How do you grip a surface where small and oily side chains lie right beside charged ones? That was the problem posed by this largely helical site on a bacterial DUF2007 domain-containing protein: covering nonpolar surface pays, but burying an unpartnered charge costs. Our binder was an antibody Fv. Every structure and every verdict on binding here came from prediction, not measurement.

The target was: MGEKWIVVASALPLEASLVKGLLESAGIPVRLRGEAIGRLYGLNLGPLGEVEVLVPEGKVDQAREILEEHGG

The starting design was: VH: QVQLVQSGAEVKKPGASVKVSCKASGYTSTINVINWMRQAPGQGLEWMGWINLRTGDLTYADKFQGRVTFTLDTSISTAYMELSRLRSDDTAVYYCARFDFSRFTLQGGYWGQGTLVTVSS VL: DVVMTQSPLSLPVTLGQPASISCRSSQSDEYDDGNASLHWYLQKPGQSPQLLIYLVSNRASGVPDRFSGSGSGTDFTLKISRVEAEDVGVYYCMQVYEGLRTFGQGTKLEIK

Here is the predicted structure of the unmutated complex.
């Protein structure tokens, strides 16, 4: 029923927010997610200080194409 | 340069339909989403939905679902917004816009000049 | 679904003084690290709206550094450090949430 959300990029917080802006400009819904350990300790960051960028399963190919065009 | 040029003002009677065009010129990016908004006299901005000029993908805002139709003609890079069963409270300036929330263009996007649609008996 | 509430709706300011506009969203995004999809627009009299701030705090090209944005969760703020005559107009926040765009009611800034 609910569409799965798939990680298409992982980047430092500033870069992750720019990726989010790029994909949302193209009409792609986006969620940002830090790693669970970071959220547990009050940090919203992954193991390398990175944030995961997620899109709906049906938008993965479009998102990846856009990211490749912009060097991502 | 990216420009969005809209069709001219329209006067309609209640119950009719209106179709506003939005031509995108000078830009052929693979990321090409056109948003539609309206603004009634003295009121705020209201988002109506968007259409992707490249893919035809679209979303309608719930308020307009069933009354609005977005279409496109990719050969002339033009998006259309048709609003049916017009009422007097549909009187507004209608805008098309590209939103750009990325650092790559540095311009933040573009808005059309607006199209006044007046619905009166 | 998403309701954006701006405060104040009318903002008379003395030239050269600071101004602050708040925007509150009815929808919290647990996945945002303070980089919510919250944007600010200015509509000057007789013009189409133009982007001021994108993604909470990033100034759009050509926007003076007296404009700044901040906030996280559901609460966001646009600040003007020193209001100038050219800043007159209606300010809108806009949130992108799950593909939907929702504008606030607008805040009319005037020089008193």
């Amino acid at each position: 029923m609910g569409e799965k959300w798939i990680v298409v990029a992982s980047a430092l917080p500033l870069e992750a927010s720019l990726v989010k802006g790029l994909l949302e400009s193209a009409g792609i819904p986006v969620r940002l997610r830090g790693e669970a350990i970071g959220r547990l300790y009050g940090l919203n960051l992954g193991p390398l200080g990175e944030v995961e960028v997620l899109v709906p399963e049906g938008k993965v190919d479009q998102a990846r194409e856009i990211l490749e065009e912009h060097g991502g | 340069q990216v420009q969005l040029v809209q069709s001219g003002a329209e006067v309609k009677k209640p119950g009719a339909s209106v179709k506003v065009s939005c031509k995108a010129s000078g830009y052929t990016s693979t990321i090409n989403v056109i948003n539609w908004m309206r603004q009634a006299p003295g009121q705020g901005l209201e988002w109506m939905g968007w259409i992707n000029l490249r893919t035809g993908d679209l979303t309608y805002a719930d308020k307009f679902q069933g009354r609005v139709t977005f279409t496109l003609d990719t050969s002339i890079s033009t998006a259309y917004m048709e609003l049916s069963r017009l009422r007097s409270d549909d009187t507004a300036v209608y805008y098309c816009a590209r939103f750009d929330f990325s650092r790559f263009t540095l311009q933040g996007g573009y808005w059309g000049q607006g199209t006044l649609v007046t619905v009166s008996s | 679904d998403v309701v954006m509430t701006q405060s104040p709706l009318s903002l008379p300011v003395t030239l050269g003084q600071p101004a602050s506009i708040s925007c509150r969203s009815s929808q919290s995004d647990e996945y945002d690290d303070g980089n919510a999809s919250l944007h600010w627009y200015l509509q000057k009299p007789g013009q189409s709206p133009q982007l001021l701030i994108y993604l909470v705090s990033n100034r759009a090209s050509g926007v003076p550094d007296r404009f700044s944005g901040s906030g996280s969760g559901t609460d966001f703020t646009l600040k003007i450090s020193r209001v100038e005559a050219e800043d007159v107009g209606v300010y809108y926040c806009m949130q992108v949430y799950e593909g939907l765009r929702t504008f606030g009611q607008g805040t009319k800034l005037e020089i008193k």

H: and L: mark the antibody's heavy and light chains, each numbered sequentially, and unprefixed residues are the target's. Each trial began from the best design so far, the parent.

The first trial changed H:Thr30 to Arg in CDR-H1, with L:Asn35 to Asp and L:Ser37 to Arg in CDR-L1. Predicted affinity fell, and the variant could not be placed reliably. In the parent, H:Thr30 hydrogen-bonded to Glu69, and L:Ser37 to both Lys20 and Glu24. Arginine may have been too bulky for the serine's position, though no substitution was tested alone.

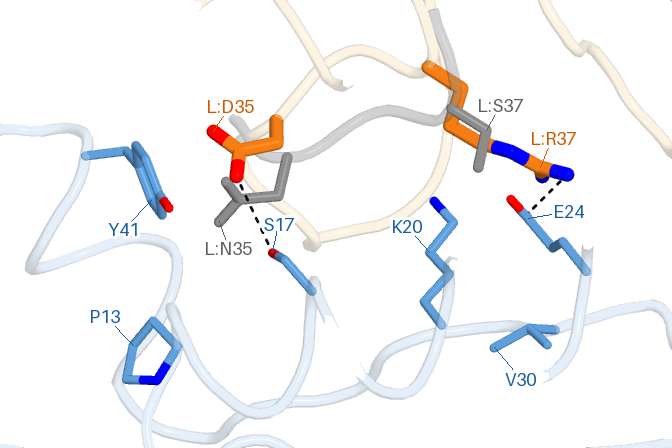
L:Ser37 to Arg and L:Asn35 to Asp near Lys20 and Glu24, with old side chains gray, new ones orange and target residues blue. These views use one predicted model apiece and draw its polar contacts as dashes; the description keeps to bonds found in a majority of the models.

Next came H:Val33 to Ile and L:Asn35 to Phe. The modelled interface improved. Isoleucine kept valine's contact with Ala26 and reached Gly27. Where asparagine had only grazed the target, phenylalanine lay against Pro13, Ser17 and Leu32, its backbone hydrogen-bonding to Lys20. Both plausibly buried more nonpolar surface, and both were carried forward.

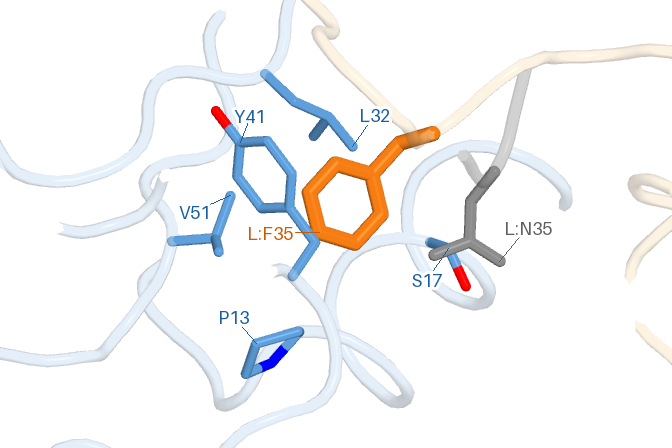
L:Asn35 to Phe, with Pro13, Ser17 and Leu32.

The third trial, H:Ile31 to Val with H:Arg103 to Gly in CDR-H3, left predicted affinity about level. Valine kept Ser25 but let go of Leu22, and glycine gave up arginine's contact with Leu18. Those contacts were apparently dispensable or compensated. The parent stayed.

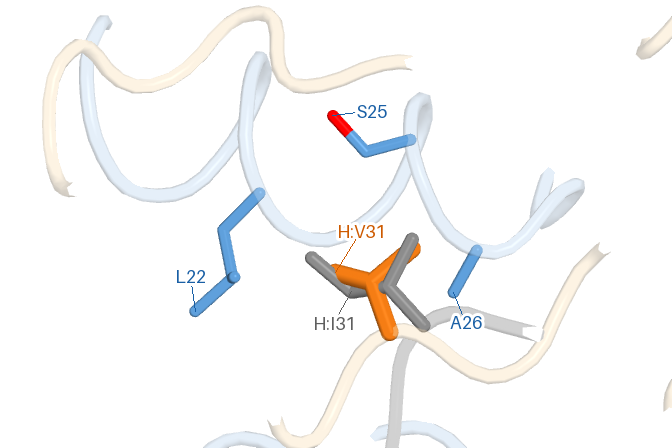
H:Ile31 to Val, with Leu22, Ser25 and Ala26.

Changing H:Asp100 to Tyr, H:Phe101 to Ser and L:Asp33 to Tyr was predicted to impair binding. No trustworthy complex emerged. The parent's H:Phe101 ring had covered Gly21 and Ser25, small residues that let a ring approach the helix closely, so serine may have left a gap.

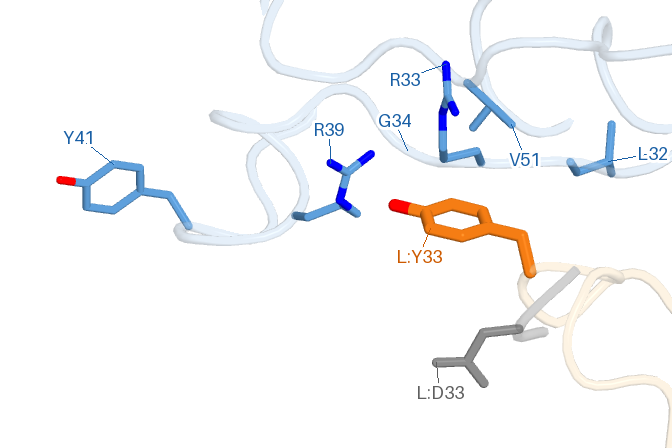
L:Asp33 to Tyr, with Leu32, Arg33, Gly34 and Arg39.

With H:Ser29 to Leu and H:Ser102 to Arg, predicted affinity fell sharply. The first serine had brushed Glu69, and the second had rested on Leu22. A long, charged side chain could be awkward against that leucine, but the variant's position was too uncertain to check.

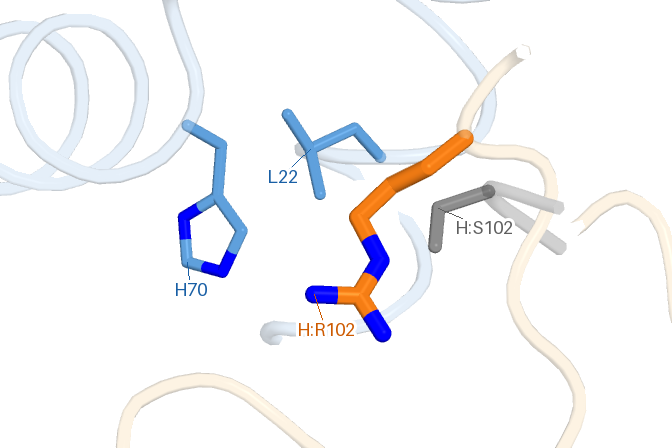
H:Ser102 to Arg, with Leu22 and His70.

The sixth trial combined H:Asp57 to Glu, H:Phe104 to Tyr and L:Val96 to Met. Predicted binding hardly moved, and none was kept. The longer acid preserved the salt bridge to Lys59, and methionine leaned on Glu24 as valine had. Tyrosine added a hydrogen bond to the His70 backbone, without net benefit to the set.

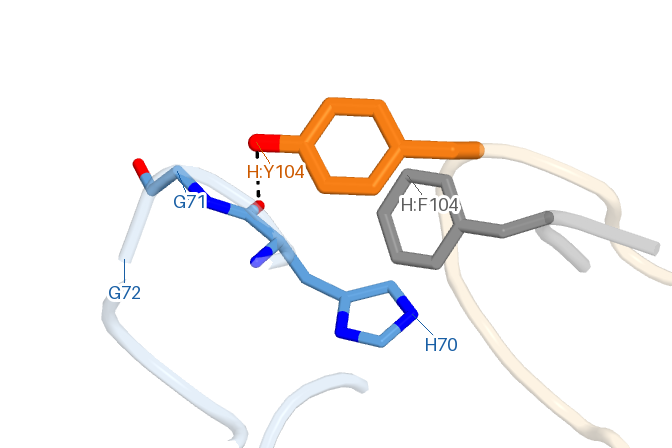
H:Phe104 to Tyr, with His70, Gly71 and Gly72.

Then came H:Ser102 to Thr, L:Asp33 to Glu and, in the framework, L:Tyr54 to Phe. Predicted affinity held steady, so the parent remained. Threonine still touched Leu22, glutamate reached Arg33 and the Gly34 backbone, and phenylalanine settled against Leu18. Losses elsewhere, including the Lys59 salt bridge, may have cancelled the gains.

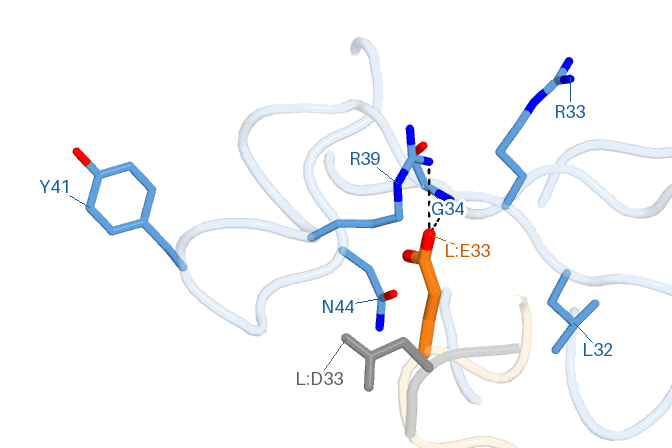
L:Asp33 to Glu, with Arg33, Gly34 and Arg39.

In CDR-L3, the eighth trial changed L:Val96 to Ala and L:Arg101 to Gln. The modelled interface deteriorated badly, leaving no dependable arrangement. Both parent residues had held Glu24, valine by packing and arginine by a hydrogen bond to its backbone. Removing bulk and positive charge together probably loosened that hold.

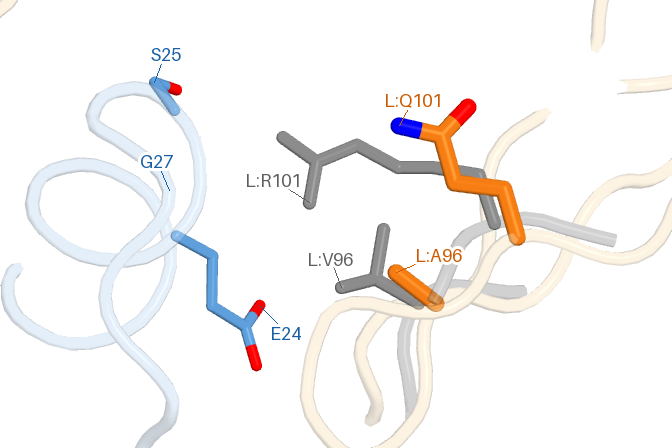
L:Val96 to Ala and L:Arg101 to Gln, overlaid on the parent's pose, with Glu24, Ser25 and Gly27.

In CDR-H3, the ninth changed H:Arg103 to Gly, H:Phe104 to Tyr and H:Thr105 to Val. This design was predicted to bind more tightly and became the parent. Glycine dropped Leu18 and tyrosine only skimmed His70, but valine and H:Thr30 now engaged that histidine. The first two substitutions had appeared in neutral trials, so valine or the combination may have helped by resettling the loop.

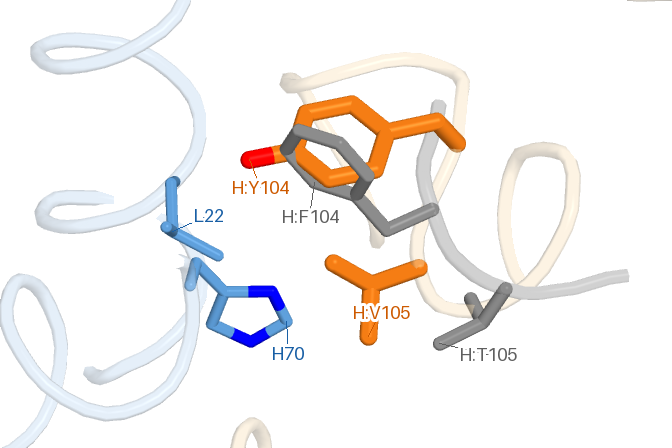
H:Phe104 to Tyr and H:Thr105 to Val, with Leu22 and His70.

After H:Tyr104 to Glu, L:Ser37 to Lys and L:Leu55 to Phe, predicted affinity fell steeply, and no convincing complex formed. Judging from the parent, glutamate brought charge near Leu22, phenylalanine added bulk beside Ser17, and lysine replaced the serine bonded to Lys20 and Glu24. Any of these could have been responsible.

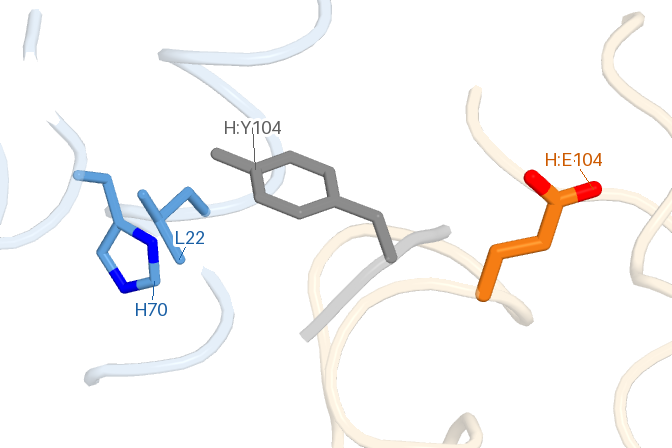
H:Tyr104 to Glu, overlaid on the parent's pose, with Leu22 and His70.

The eleventh trial paired H:Asp57 to Glu in CDR-H2 with L:Asn58 to Phe in CDR-L2. Predicted affinity rose, and both were kept. Aspartate had by now almost lost Lys59, and the longer glutamate restored the salt bridge. Phenylalanine found Leu14, where asparagine had lacked a partner. The extra reach may have mattered more than in the sixth trial, when the bridge was already intact.

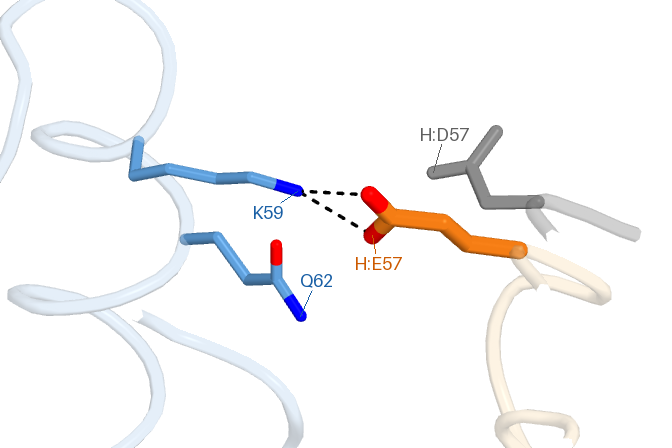
H:Asp57 to Glu, with Lys59 and Gln62.

A variant with H:Ile31 to Met, H:Phe99 to Ala and L:Tyr31 to Asp was predicted to bind more weakly. Methionine kept Ile66 but lost His70, alanine stayed marginal at Ser25, and aspartate gained a salt bridge to Arg31. These contacts hardly explained the decline; perhaps the two lost rings had supported their loops.

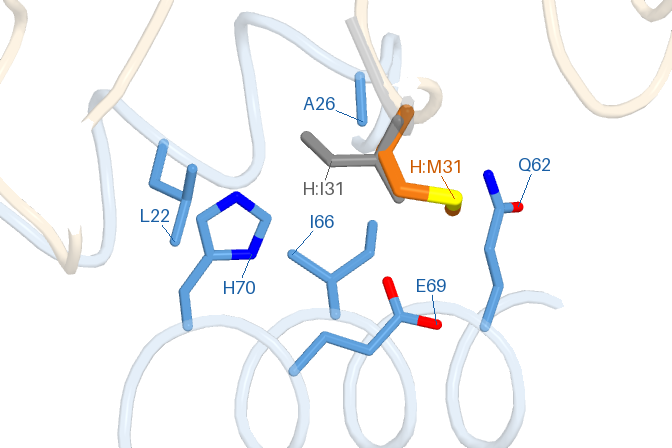
H:Ile31 to Met, with Ile66 and His70.

The thirteenth trial reverted H:Glu57 to Asp and H:Gly103 to Arg, and changed L:Arg101 to Lys. The modelled interface deteriorated severely, with no reliable placement. The shorter acid risked the Lys59 bridge, and arginine added bulk near Leu22, but earlier parents had tolerated both. That cast suspicion on lysine, which may not reproduce arginine's hydrogen bond to the Glu24 backbone.

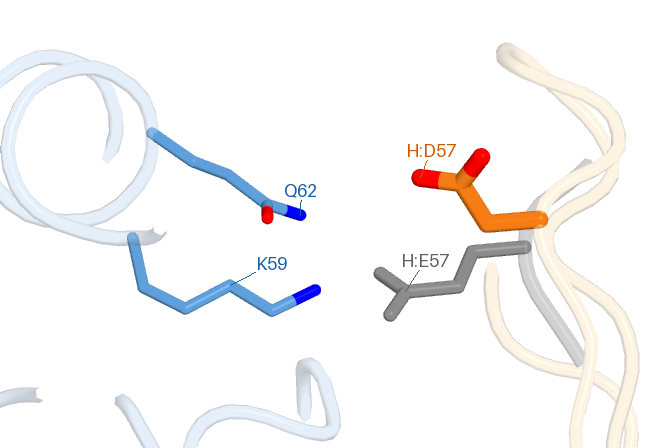
H:Glu57 to Asp, with Lys59 and Gln62.

Together, H:Ile33 to Leu, H:Phe101 to Tyr and L:Val96 to Ile were predicted to impair binding. Tyrosine gained hydrogen bonds to Gly21 and Ser25, and L:Ile96 still met Glu24. However, leucine lacked the parent's backbone-to-backbone bond with Ser25, and L:Phe35 lost its bond to Lys20. Modest changes of shape may have disturbed the main-chain fit.

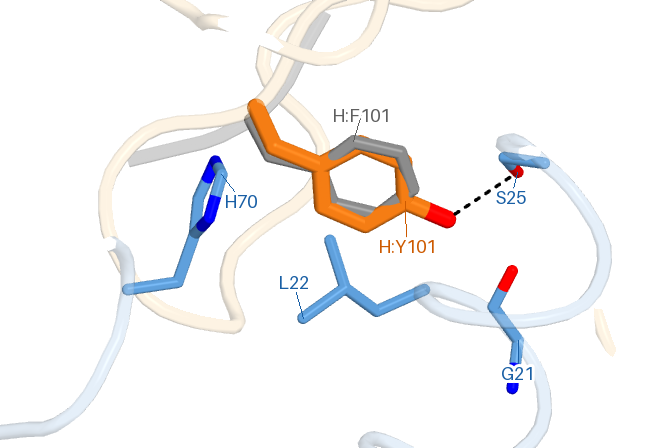
H:Phe101 to Tyr, with Gly21, Leu22 and Ser25.

Next were H:Ile31 to Val, H:Phe101 to His and H:Val105 to Arg. They were predicted to improve binding and were carried forward. Valine kept Ile66 while releasing His70, and arginine only brushed Leu18. Histidine gave up Gly21 but stayed on Leu22 and Ser25, adding a hydrogen bond to the serine. A compact polar ring may suit that spot, although its share was not isolated.

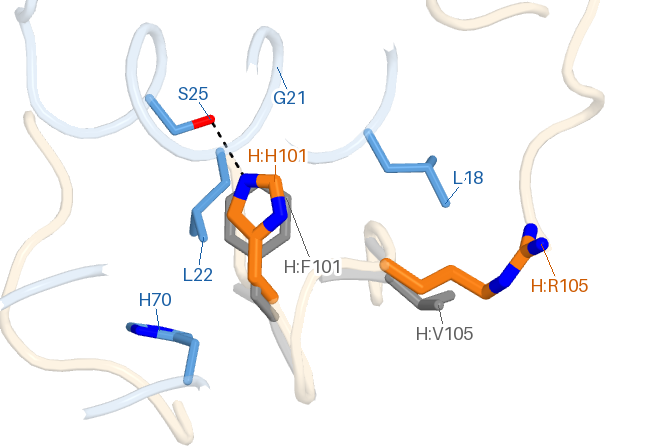
H:Phe101 to His and H:Val105 to Arg, with Leu18, Leu22 and Ser25.

The sixteenth trial changed L:Asp33 to Tyr and L:Val96 to Ala, and predicted affinity fell. Tyrosine spread over a patch including Leu32, Arg39 and Val51, but aspartate's backbone bond to Arg39 disappeared, and alanine scarcely reached Glu24. H:Ser29 also lost its hydrogen bond to His70. The new packing apparently did not repay those losses.

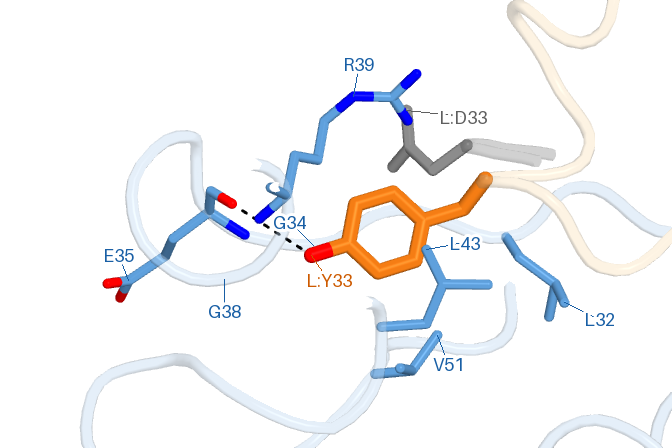
L:Asp33 to Tyr, with Leu32, Arg39, Leu43 and Val51.

The best design therefore came from the fifteenth trial. It was predicted to bind far more tightly than the start, with moderate confidence in its modelled interface. Its substitutions were H:Val31, H:Ile33, H:Glu57, H:His101, H:Gly103, H:Tyr104, H:Arg105, L:Phe35 and L:Phe58.

Its sequence was: VH: QVQLVQSGAEVKKPGASVKVSCKASGYTSTVNIINWMRQAPGQGLEWMGWINLRTGELTYADKFQGRVTFTLDTSISTAYMELSRLRSDDTAVYYCARFDHSGYRLQGGYWGQGTLVTVSS VL: DVVMTQSPLSLPVTLGQPASISCRSSQSDEYDDGFASLHWYLQKPGQSPQLLIYLVSFRASGVPDRFSGSGSGTDFTLKISRVEAEDVGVYYCMQVYEGLRTFGQGTKLEIK

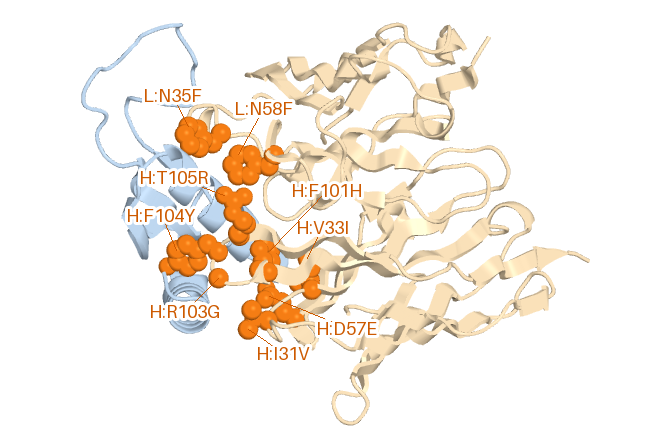
The whole final complex, target pale blue and binder pale orange, with side chains that differ from the start as orange spheres.

So what did this target want? Along the helix from Lys20 to Ala26, the predictions favored a close fit: branched H:Ile33 and the small ring of H:His101 at Ser25, and small polar L:Ser37, nonpolar L:Val96 and the guanidinium-bearing L:Arg101 around Glu24. On the flanks they favored aromatic rings over oily patches, with L:Phe35 on Pro13 and Leu32, L:Phe58 ending up on Leu18, and H:Tyr104 among Val19, Leu22, Leu67 and His70. Complementary charges completed the interface, H:Glu57 with Lys59 and the unchanged H:Arg54 with Glu65 and Glu69.

They disfavored designs with long basic residues replacing L:Ser37 or H:Ser102, an acid replacing H:Tyr104, alanine replacing L:Val96, tyrosine replacing L:Asp33, or either tested replacement of L:Arg101. Those substitutions all came in groups, so each warning remains an inference, as does the broader lesson that extra side-chain contacts were a poor trade for backbone hydrogen bonds.